The starting design is a 65-residue minibinder of three strands and two helices, which sits against a GyrI-like domain-containing protein from a Rhizobiaceae bacterium. All structures and effects on binding described here are computed predictions, not measurements.

Target sequence: MCLMCGDATLDHAFGLTERPAHRLAGRFWSGTFEEAAKGALHPLIEAAKELSARSADLWKSPIVGLTWNDRPDDFRYFVGIETEHSAVGFDQLDVPEMQCAGLWHAPGAGTVVESYGRLMRGLKEAGIARDQSFCDQREEYPPDIDLTAPPSLRLLLPVRR

Starting binder sequence: MKYFKVKISKEKYDEILELAKSSKNKADWMIYQQEKDGKPEYYLQIMASKKTLKKFLEKILKILK

Here is the predicted structure of the unmutated complex.
């Protein structure tokens, strides 16, 4: 609805935002886009939710997903939460500072693929180049995400400058 | 980065939206609608640094209560 209630000039093409360098605790996965579309990433996201639930912080960090498109049909993914602490059964990953172009994918906004299409078109129209030196995509899920419902998440593409 | 989500009333929707717009977008925010039991519910979602989130939410929560 906010995307629907955003006026036409804000039509949710994208916004620029910064992410400072940080460390994630999480798990790697690799597979096909079809496997991911069928829910193969859900156990990793649920594991990240459980890890987030251990925090006593007033506000929880988002669940972060990072994508590396290594092959035409396969990709690597990392799902974790920001933390300075190691956790048994989880890997650590240092993420560099990045500038991103991003938008919210709202519940009921169609598919995530369609939302990435809008984001990519916005970058092309603005003349903004991607920065794929670290990862191809960054996704940020609400830490209380309900994977049985239409997703709500931030879709981010690292960009230059 | 920290995440916060809160239900906002229909009566406060415009006021919350105007506050969010006036904040110069130091937070990544969105307001969206969801149906529950056939009725629309409105939610504000925010991602921001802890410092920015604290300042922003103090204003939002005053409006909501």
């Amino acid at each position: 609805m906010c995307l629907m209630c955003g006026d036409a000039t804000l039509d949710h093409a994208f916004g620029l935002t910064e992410r400072p360098a940080h460390r994630l605790a999480g798990r790697f996965w690799s597979g096909t886009f079809e496997e991911a579309a069928k829910g193969a990433l859900h156990p990793l996201i649920e594991a990240a939710k459980e890890l987030s639930a251990r925090s006593a912080d007033l506000w929880k960090s988002p669940i972060v997903g990072l994508t590396w498109n290594d092959r035409p049909d396969d990709f690597r993914y990392f799902v974790g939460i920001e933390t300075e602490h190691s956790a048994v059964g989880f890997d650590q990953l240092d993420v560099p500072e990045m500038q991103c172009a991003g938008l919210w994918h709202a519940p009921g906004a169609g598919t995530v693929v369609e939302s990435y299409g809008r984001l990519m078109r916005g970058l092309k129209e603005a003349g903004i180049a991607r920065d794929q030196s670290f990862c191809d995509q960054r996704e940020e899920y609400p830490p209380d995400i309900d994977l049985t419902a239409p997703p709500s998440l931030r879709l981010l593409l690292p960009v230059r400058r | 980065m920290k995440y916060f989500k809160v239900k906002i009333s229909k009566e406060k929707y415009d006021e919350i939206l105007e506050l969010a717009k006036s904040s110069k977008n130091k937070a990544d925010w969105m307001i969206y609608q969801q149906e529950k039991d056939g009725k629309p519910e409105y939610y504000l979602q925010i991602m921001a640094s802890k410092k920015t989130l604290k300042k922003f939410l103090e204003k939002i929560l005053k409006i909501l209560k």

Target residues are marked as such throughout, and all others belong to the binder. Along the first strand, K2 and K5 form salt bridges with target D57 and D144, while Y3 makes a backbone hydrogen bond with target K60 and rests on target P142 and P143. K2, F4 and the second helix gather around target W59. On the second strand, D28 pairs with target R19 and R154, and M30 joins Q45 and M47 of the third strand against target W104.

The binder with I31→N is a weaker predicted hit than the running best, which is the starting design. I31, on the second strand, only grazes target L3, and asparagine finds no stable partner. The binder shifts: A27 gains backbone hydrogen bonds to target W104 and R154, but D28 loses its salt bridge with target R19 and its packing on target R154. Isoleucine favors strand geometry, so it may matter more for the shape of the binder than for direct contact.

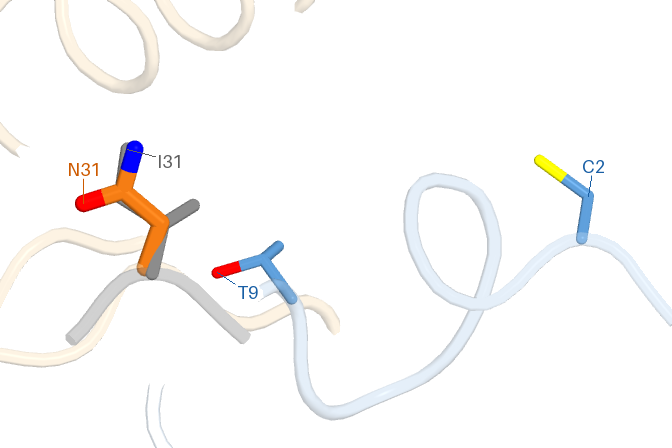
I31→N near target C2 and T9, with the old side chain in gray, the new one in orange and target residues in blue. Here and below, any dashes link polar atoms that lie close in one sampled model; the text counts only contacts that most of the models share.

In our computational screen, I31→Y is predicted to weaken binding. The ring reaches target L10, A27 again bonds to target W104 and R154, and M47 picks up target Y141. These added contacts do not explain the decline, although tyrosine, like asparagine, lacks the β-branched shape of isoleucine. I31 stays.

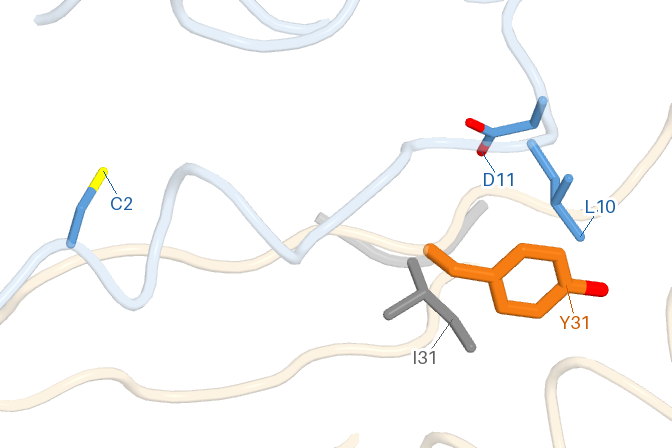
I31→Y with target C2, L10 and D11.

Y3→F + I31→L on the binder: predicted binding is sharply down relative to the running best. The candidate has no reliable placement on the target, so its contacts cannot be read. Phenylalanine removes the hydroxyl from the ring that lay on target P142 and P143, and leucine moves the branch point of residue 31 away from the backbone. Both changes look conservative, and either could be responsible.

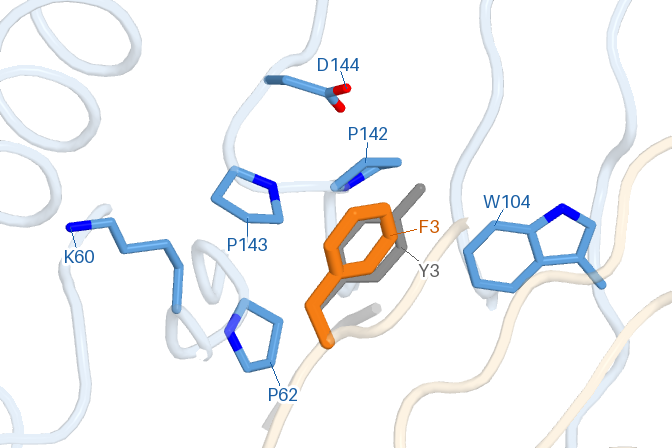
Y3→F among target K60, P62, W104 and P142 to D144.

The binder with Q45→I + M47→K is a much weaker predicted hit than the running best, and it too lacks a dependable binding position. Both mutations lie on the third strand. Isoleucine cannot reproduce the hydrogen bond from Q45 to target S152, and lysine brings a charge to where M47 packed against target P62, W104 and E140. Burying that charge could be costly even with a glutamate nearby, but the two effects are not separated.

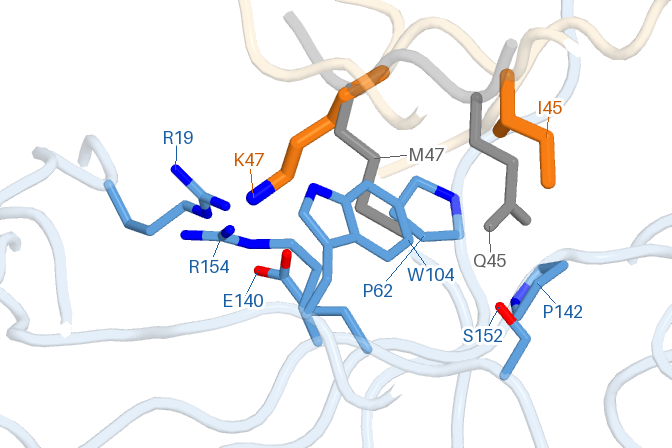
Q45→I + M47→K, overlaid on the earlier design's pose, with target P62, W104, E140 and S152.

The screen predicts that K21→M + L53→V weakens binding. Residue 21, on the first helix, goes from having no lasting contact to touching target H12, and valine at 53 still meets target W59. Elsewhere, D28 loses its salt bridge with target R19 and its packing on target R154. That loss may outweigh the new contacts, though it cannot be assigned to either mutation.

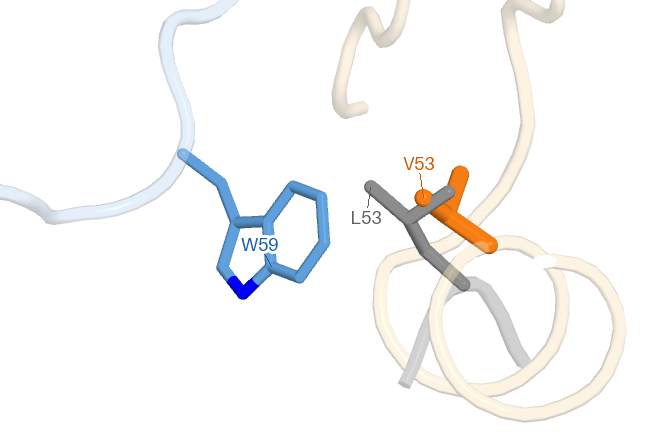
L53→V beside target W59.

L57→Y on the binder: predicted binding is up on the running best. Leucine at this position on the second helix touches only target W59, whereas tyrosine covers both target L58 and W59. The broader ring plausibly buries more of this hydrophobic loop, enough to offset a lost backbone hydrogen bond from M1 to target S61. This candidate becomes the running best.

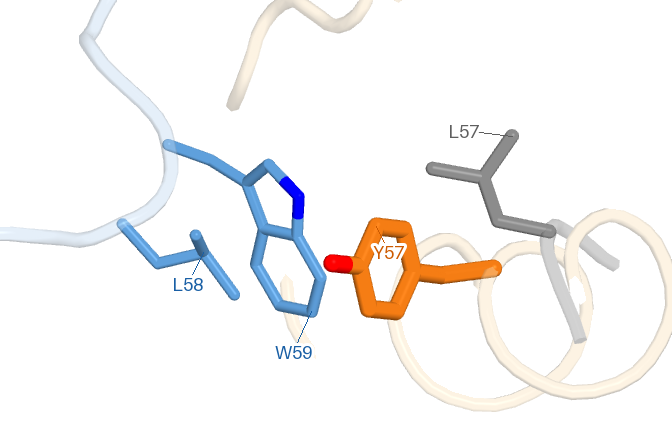
L57→Y with target L58 and W59.

The binder with D28→L is predicted to be a far weaker hit than the running best. Aspartate hydrogen-bonds to target T17 and forms salt bridges with target R19 and R154, and with leucine in its place no credible complex emerges. A hydrocarbon side chain can satisfy none of these polar groups. Because the mutation is made alone, it is good evidence that D28 anchors the modelled interface.

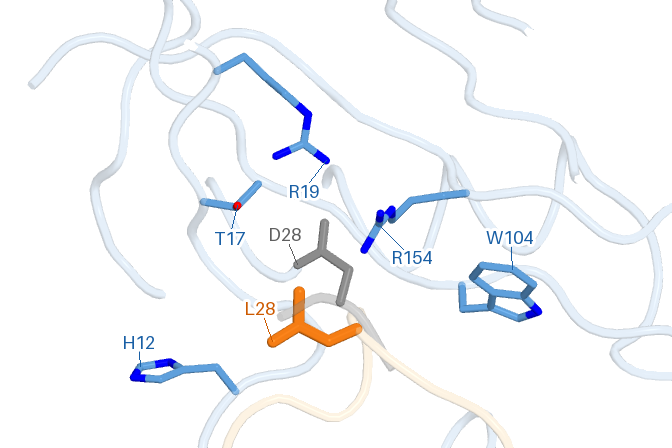
D28→L among target T17, R19, W104 and R154.

In our computational screen, Y32→L + Q33→W is predicted to weaken binding greatly. In the running best, both of these second-strand residues lie against target M4. After mutation, leucine rests on target C2, and tryptophan only brushes target C2 and M4. The binder moves, and although Y3 gains a hydrogen bond to target D144, the salt bridge from K2 to target D57 and the packing of D28 on target R154 are lost. The added bulk at 33 appears to find no pocket, but the smaller side chain at 32 may also contribute.

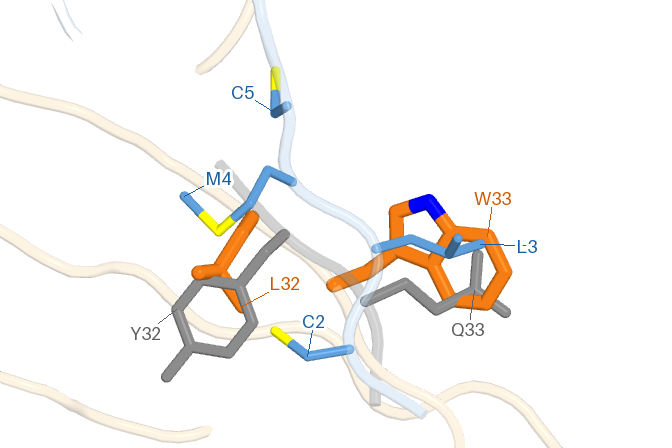
Y32→L + Q33→W with target C2 to C5, the old binder being overlaid on the new pose.

K2→H + Y3→V on the binder: predicted binding falls far below the running best, and the position of the binder becomes uncertain. Histidine is shorter than lysine and mostly uncharged, making it a poor substitute in the salt bridge with target D57. Valine has no ring to spread over target P142 and P143. The first strand therefore probably loses its hold at two neighboring positions.

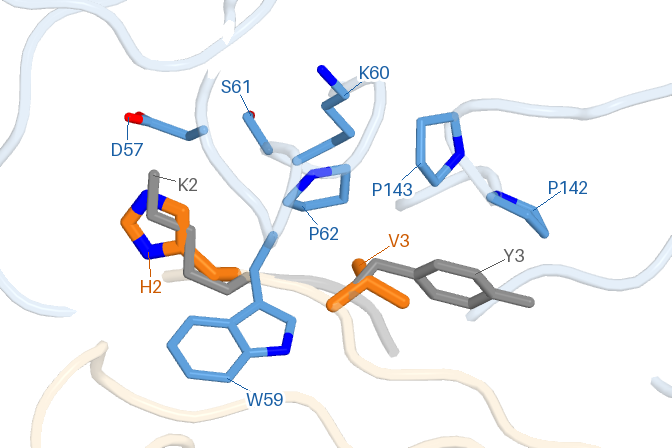
K2→H + Y3→V with target D57, W59, K60, P142 and P143.

The binder with K2→R + Y3→L is a much weaker predicted hit than the running best. Locally, little seems amiss. Arginine retains the salt bridge with target D57 and adds one with target E82, along with a hydrogen bond to the backbone of target W59. Leucine keeps the backbone bond to target K60 and still touches both prolines. Further away, M1 leaves target P62 and W29 leaves target L10 and D11, which suggests a looser overall fit.

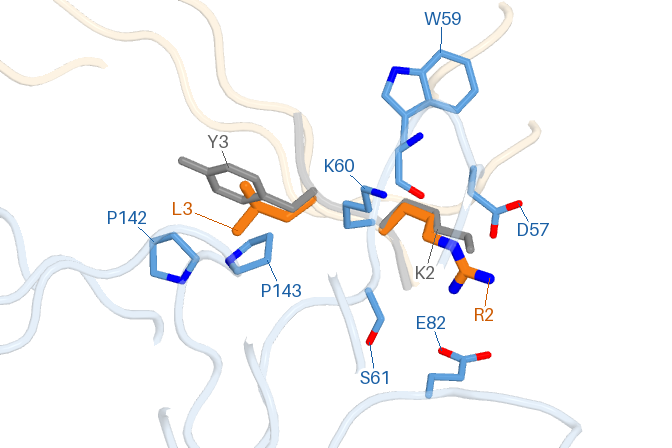
K2→R + Y3→L with target D57, W59, E82, P142 and P143.

The screen predicts that Y3→L alone weakens binding severely. Leucine again preserves the local contacts of tyrosine, and the same contacts of M1 and W29 disappear. This mutation is thus sufficient for a large decline, and the extra bonds from arginine in the previous candidate do not rescue it. A flat aromatic ring stacks well on proline, and leucine may touch the same residues without matching that fit.

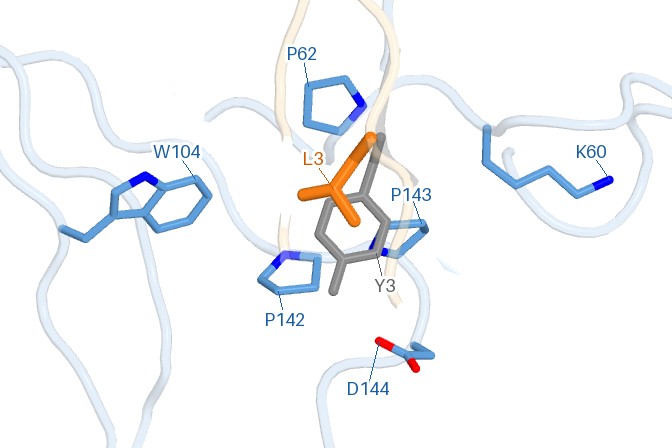
Y3→L among target K60, P62 and P142 to D144.

K50→E + Y57→L on the binder: predicted binding is down against the running best. Residue 50 packs on target W59 as either lysine or glutamate. Restoring leucine at 57 gives up target L58 and recovers the bond from M1 to target S61, reversing the earlier exchange, while W29 loses touch with target D11. The reversion could account for the decline, so the effect of flipping the charge at 50 remains open. Y57 is retained.

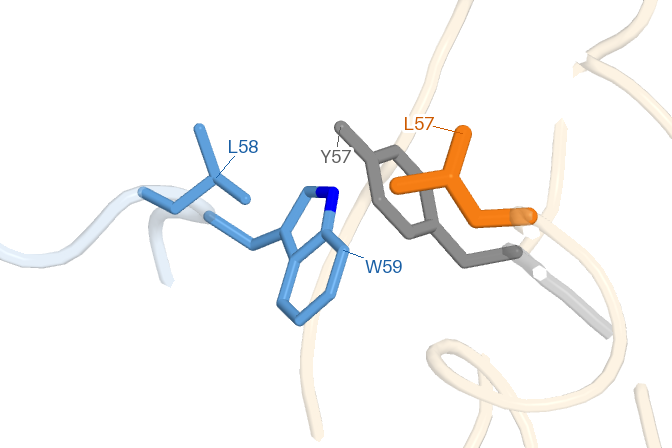
Y57→L with target L58 and W59.

The binder with Y13→F + E35→P is predicted to be a far weaker hit than the running best. Y13, on the first helix, hydrogen-bonds to the backbone of target A8. Phenylalanine lacks the hydroxyl for this and lies on target L3 instead. Residue 35 has no persistent target contact in either form, but proline removes a backbone NH and may distort the second strand. The binder is displaced, and W29 loses its backbone bond to target W104 and its packing on target L10 and D11. Either mutation could cause the shift.

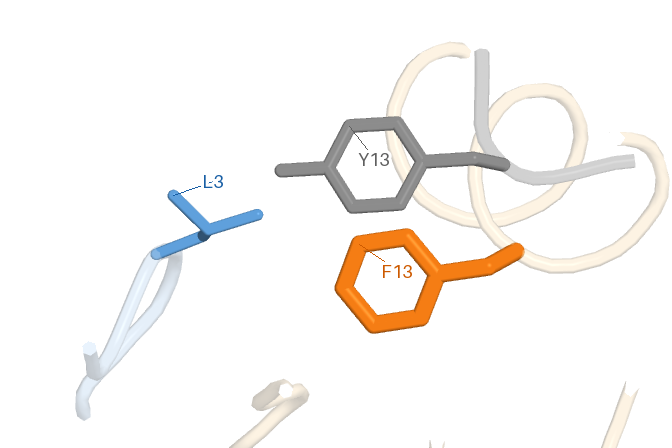
Y13→F beside target L3, with the old binder overlaid on the new pose.

In our computational screen, K5→R + M47→I is predicted to strengthen binding. Arginine maintains the salt bridge with target D144. Isoleucine keeps the contacts with target P62, W104 and E140, but drops one that methionine makes with target R154 in the running best. Y3 takes over from M1 on target P62, and Q33 gains packing and a backbone hydrogen bond with target A8. A stiffer, strand-favoring residue at 47 may help seat the sheet, and arginine may grip the carboxylate better, but neither is tested alone. Both mutations pass into the running best.

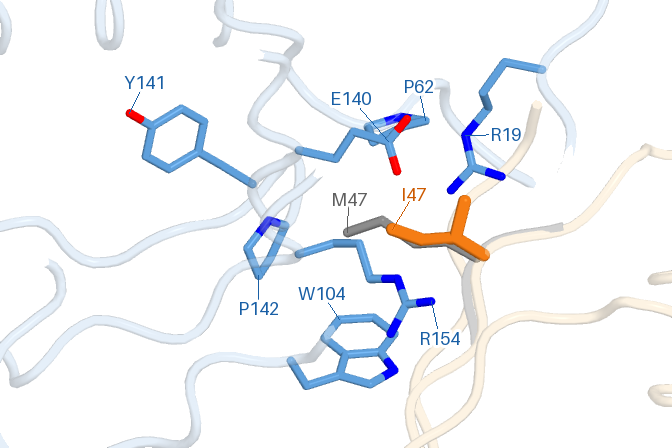
M47→I among target P62, W104, E140 and R154.

L17→N + W29→L on the binder: predicted binding is lower than for the running best. L17, on the first helix, packs on target L10, whereas asparagine only skims target L3. Residue 29 keeps its hydrogen bond to target W104, which is made by the backbone. Along the second strand, however, I31 and Q33 lose their backbone bonds with target L10 and A8, and M30 leaves target T9. Together, the mutations seem to remove hydrophobic support for this N-terminal stretch of the target.

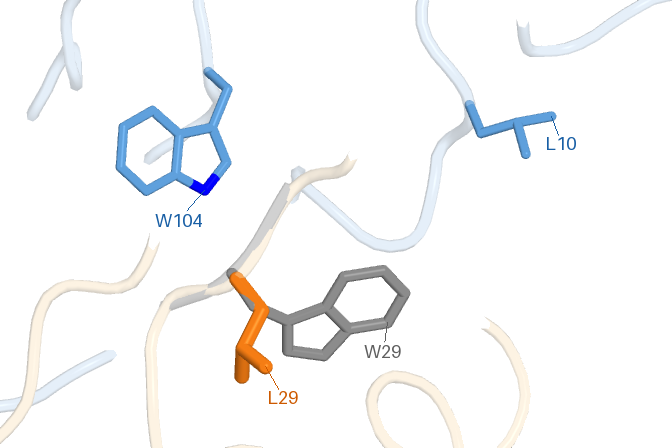
W29→L with target L10 and W104.

The binder with M1→W + Y3→Q is a much weaker predicted hit than the running best. Tryptophan reproduces the contacts of M1, packing on target R19 and P20 and bonding through its backbone to target E82. Glutamine still reaches target K60, P62 and P143 but loses target P142, and K2 loses its salt bridge with target D57. This agrees with the other replacements of Y3, although the bulk of tryptophan may share the blame.

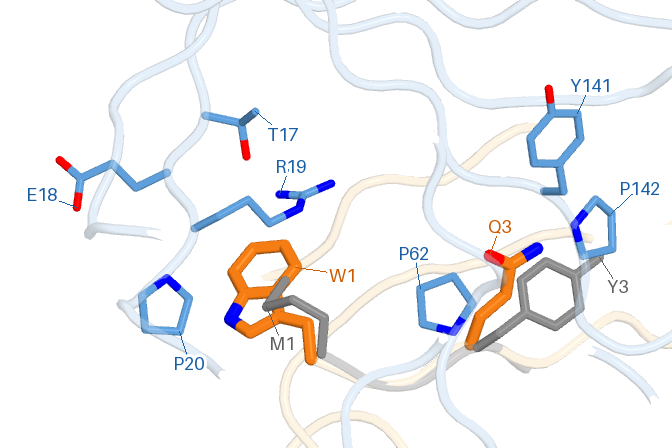
M1→W + Y3→Q with target R19, P20, P62 and P142.

The best design overall carries K5→R + M47→I + L57→Y. It is predicted to bind far better than the starting design, and its interface is modelled with confidence.

Final binder sequence: MKYFRVKISKEKYDEILELAKSSKNKADWMIYQQEKDGKPEYYLQIIASKKTLKKFYEKILKILK

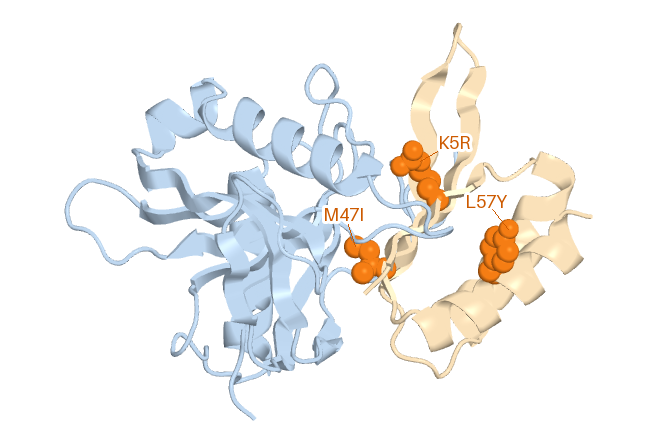
The final complex, with the target in pale blue, the binder in pale orange and the side chains that differ from the start as orange spheres.

For this target, the predictions favor a binder with aspartate at 28, facing target T17, R19 and R154, and tyrosine at 3, lying over target P62, P142 and P143. Every candidate that replaces either is predicted to be far weaker. For position 3 that includes phenylalanine, although only leucine is tested alone. Tyrosine is also preferred to leucine at 57, where it spans target L58 and W59 and joins F4, K50, L53 and K54 around the tryptophan.

The best design also has positive side chains at 2 and 5 for target D57 and D144, a nonpolar residue at 47 against target P62 and W104, and glutamine at 45 for target S152, though the evidence for these comes from paired mutations. Its second strand, with isoleucine at 31, makes backbone hydrogen bonds to target A8, L10 and W104, while L17 covers target L10. The predictions argue against a hydrophobic residue at 28, loss of the tyrosine at 3, and asparagine or tyrosine at 31. More tentatively, they discourage lysine at 47, tryptophan at 33 and proline at 35. Added contacts alone are a poor guide, since several candidates gain them and still fall in predicted binding.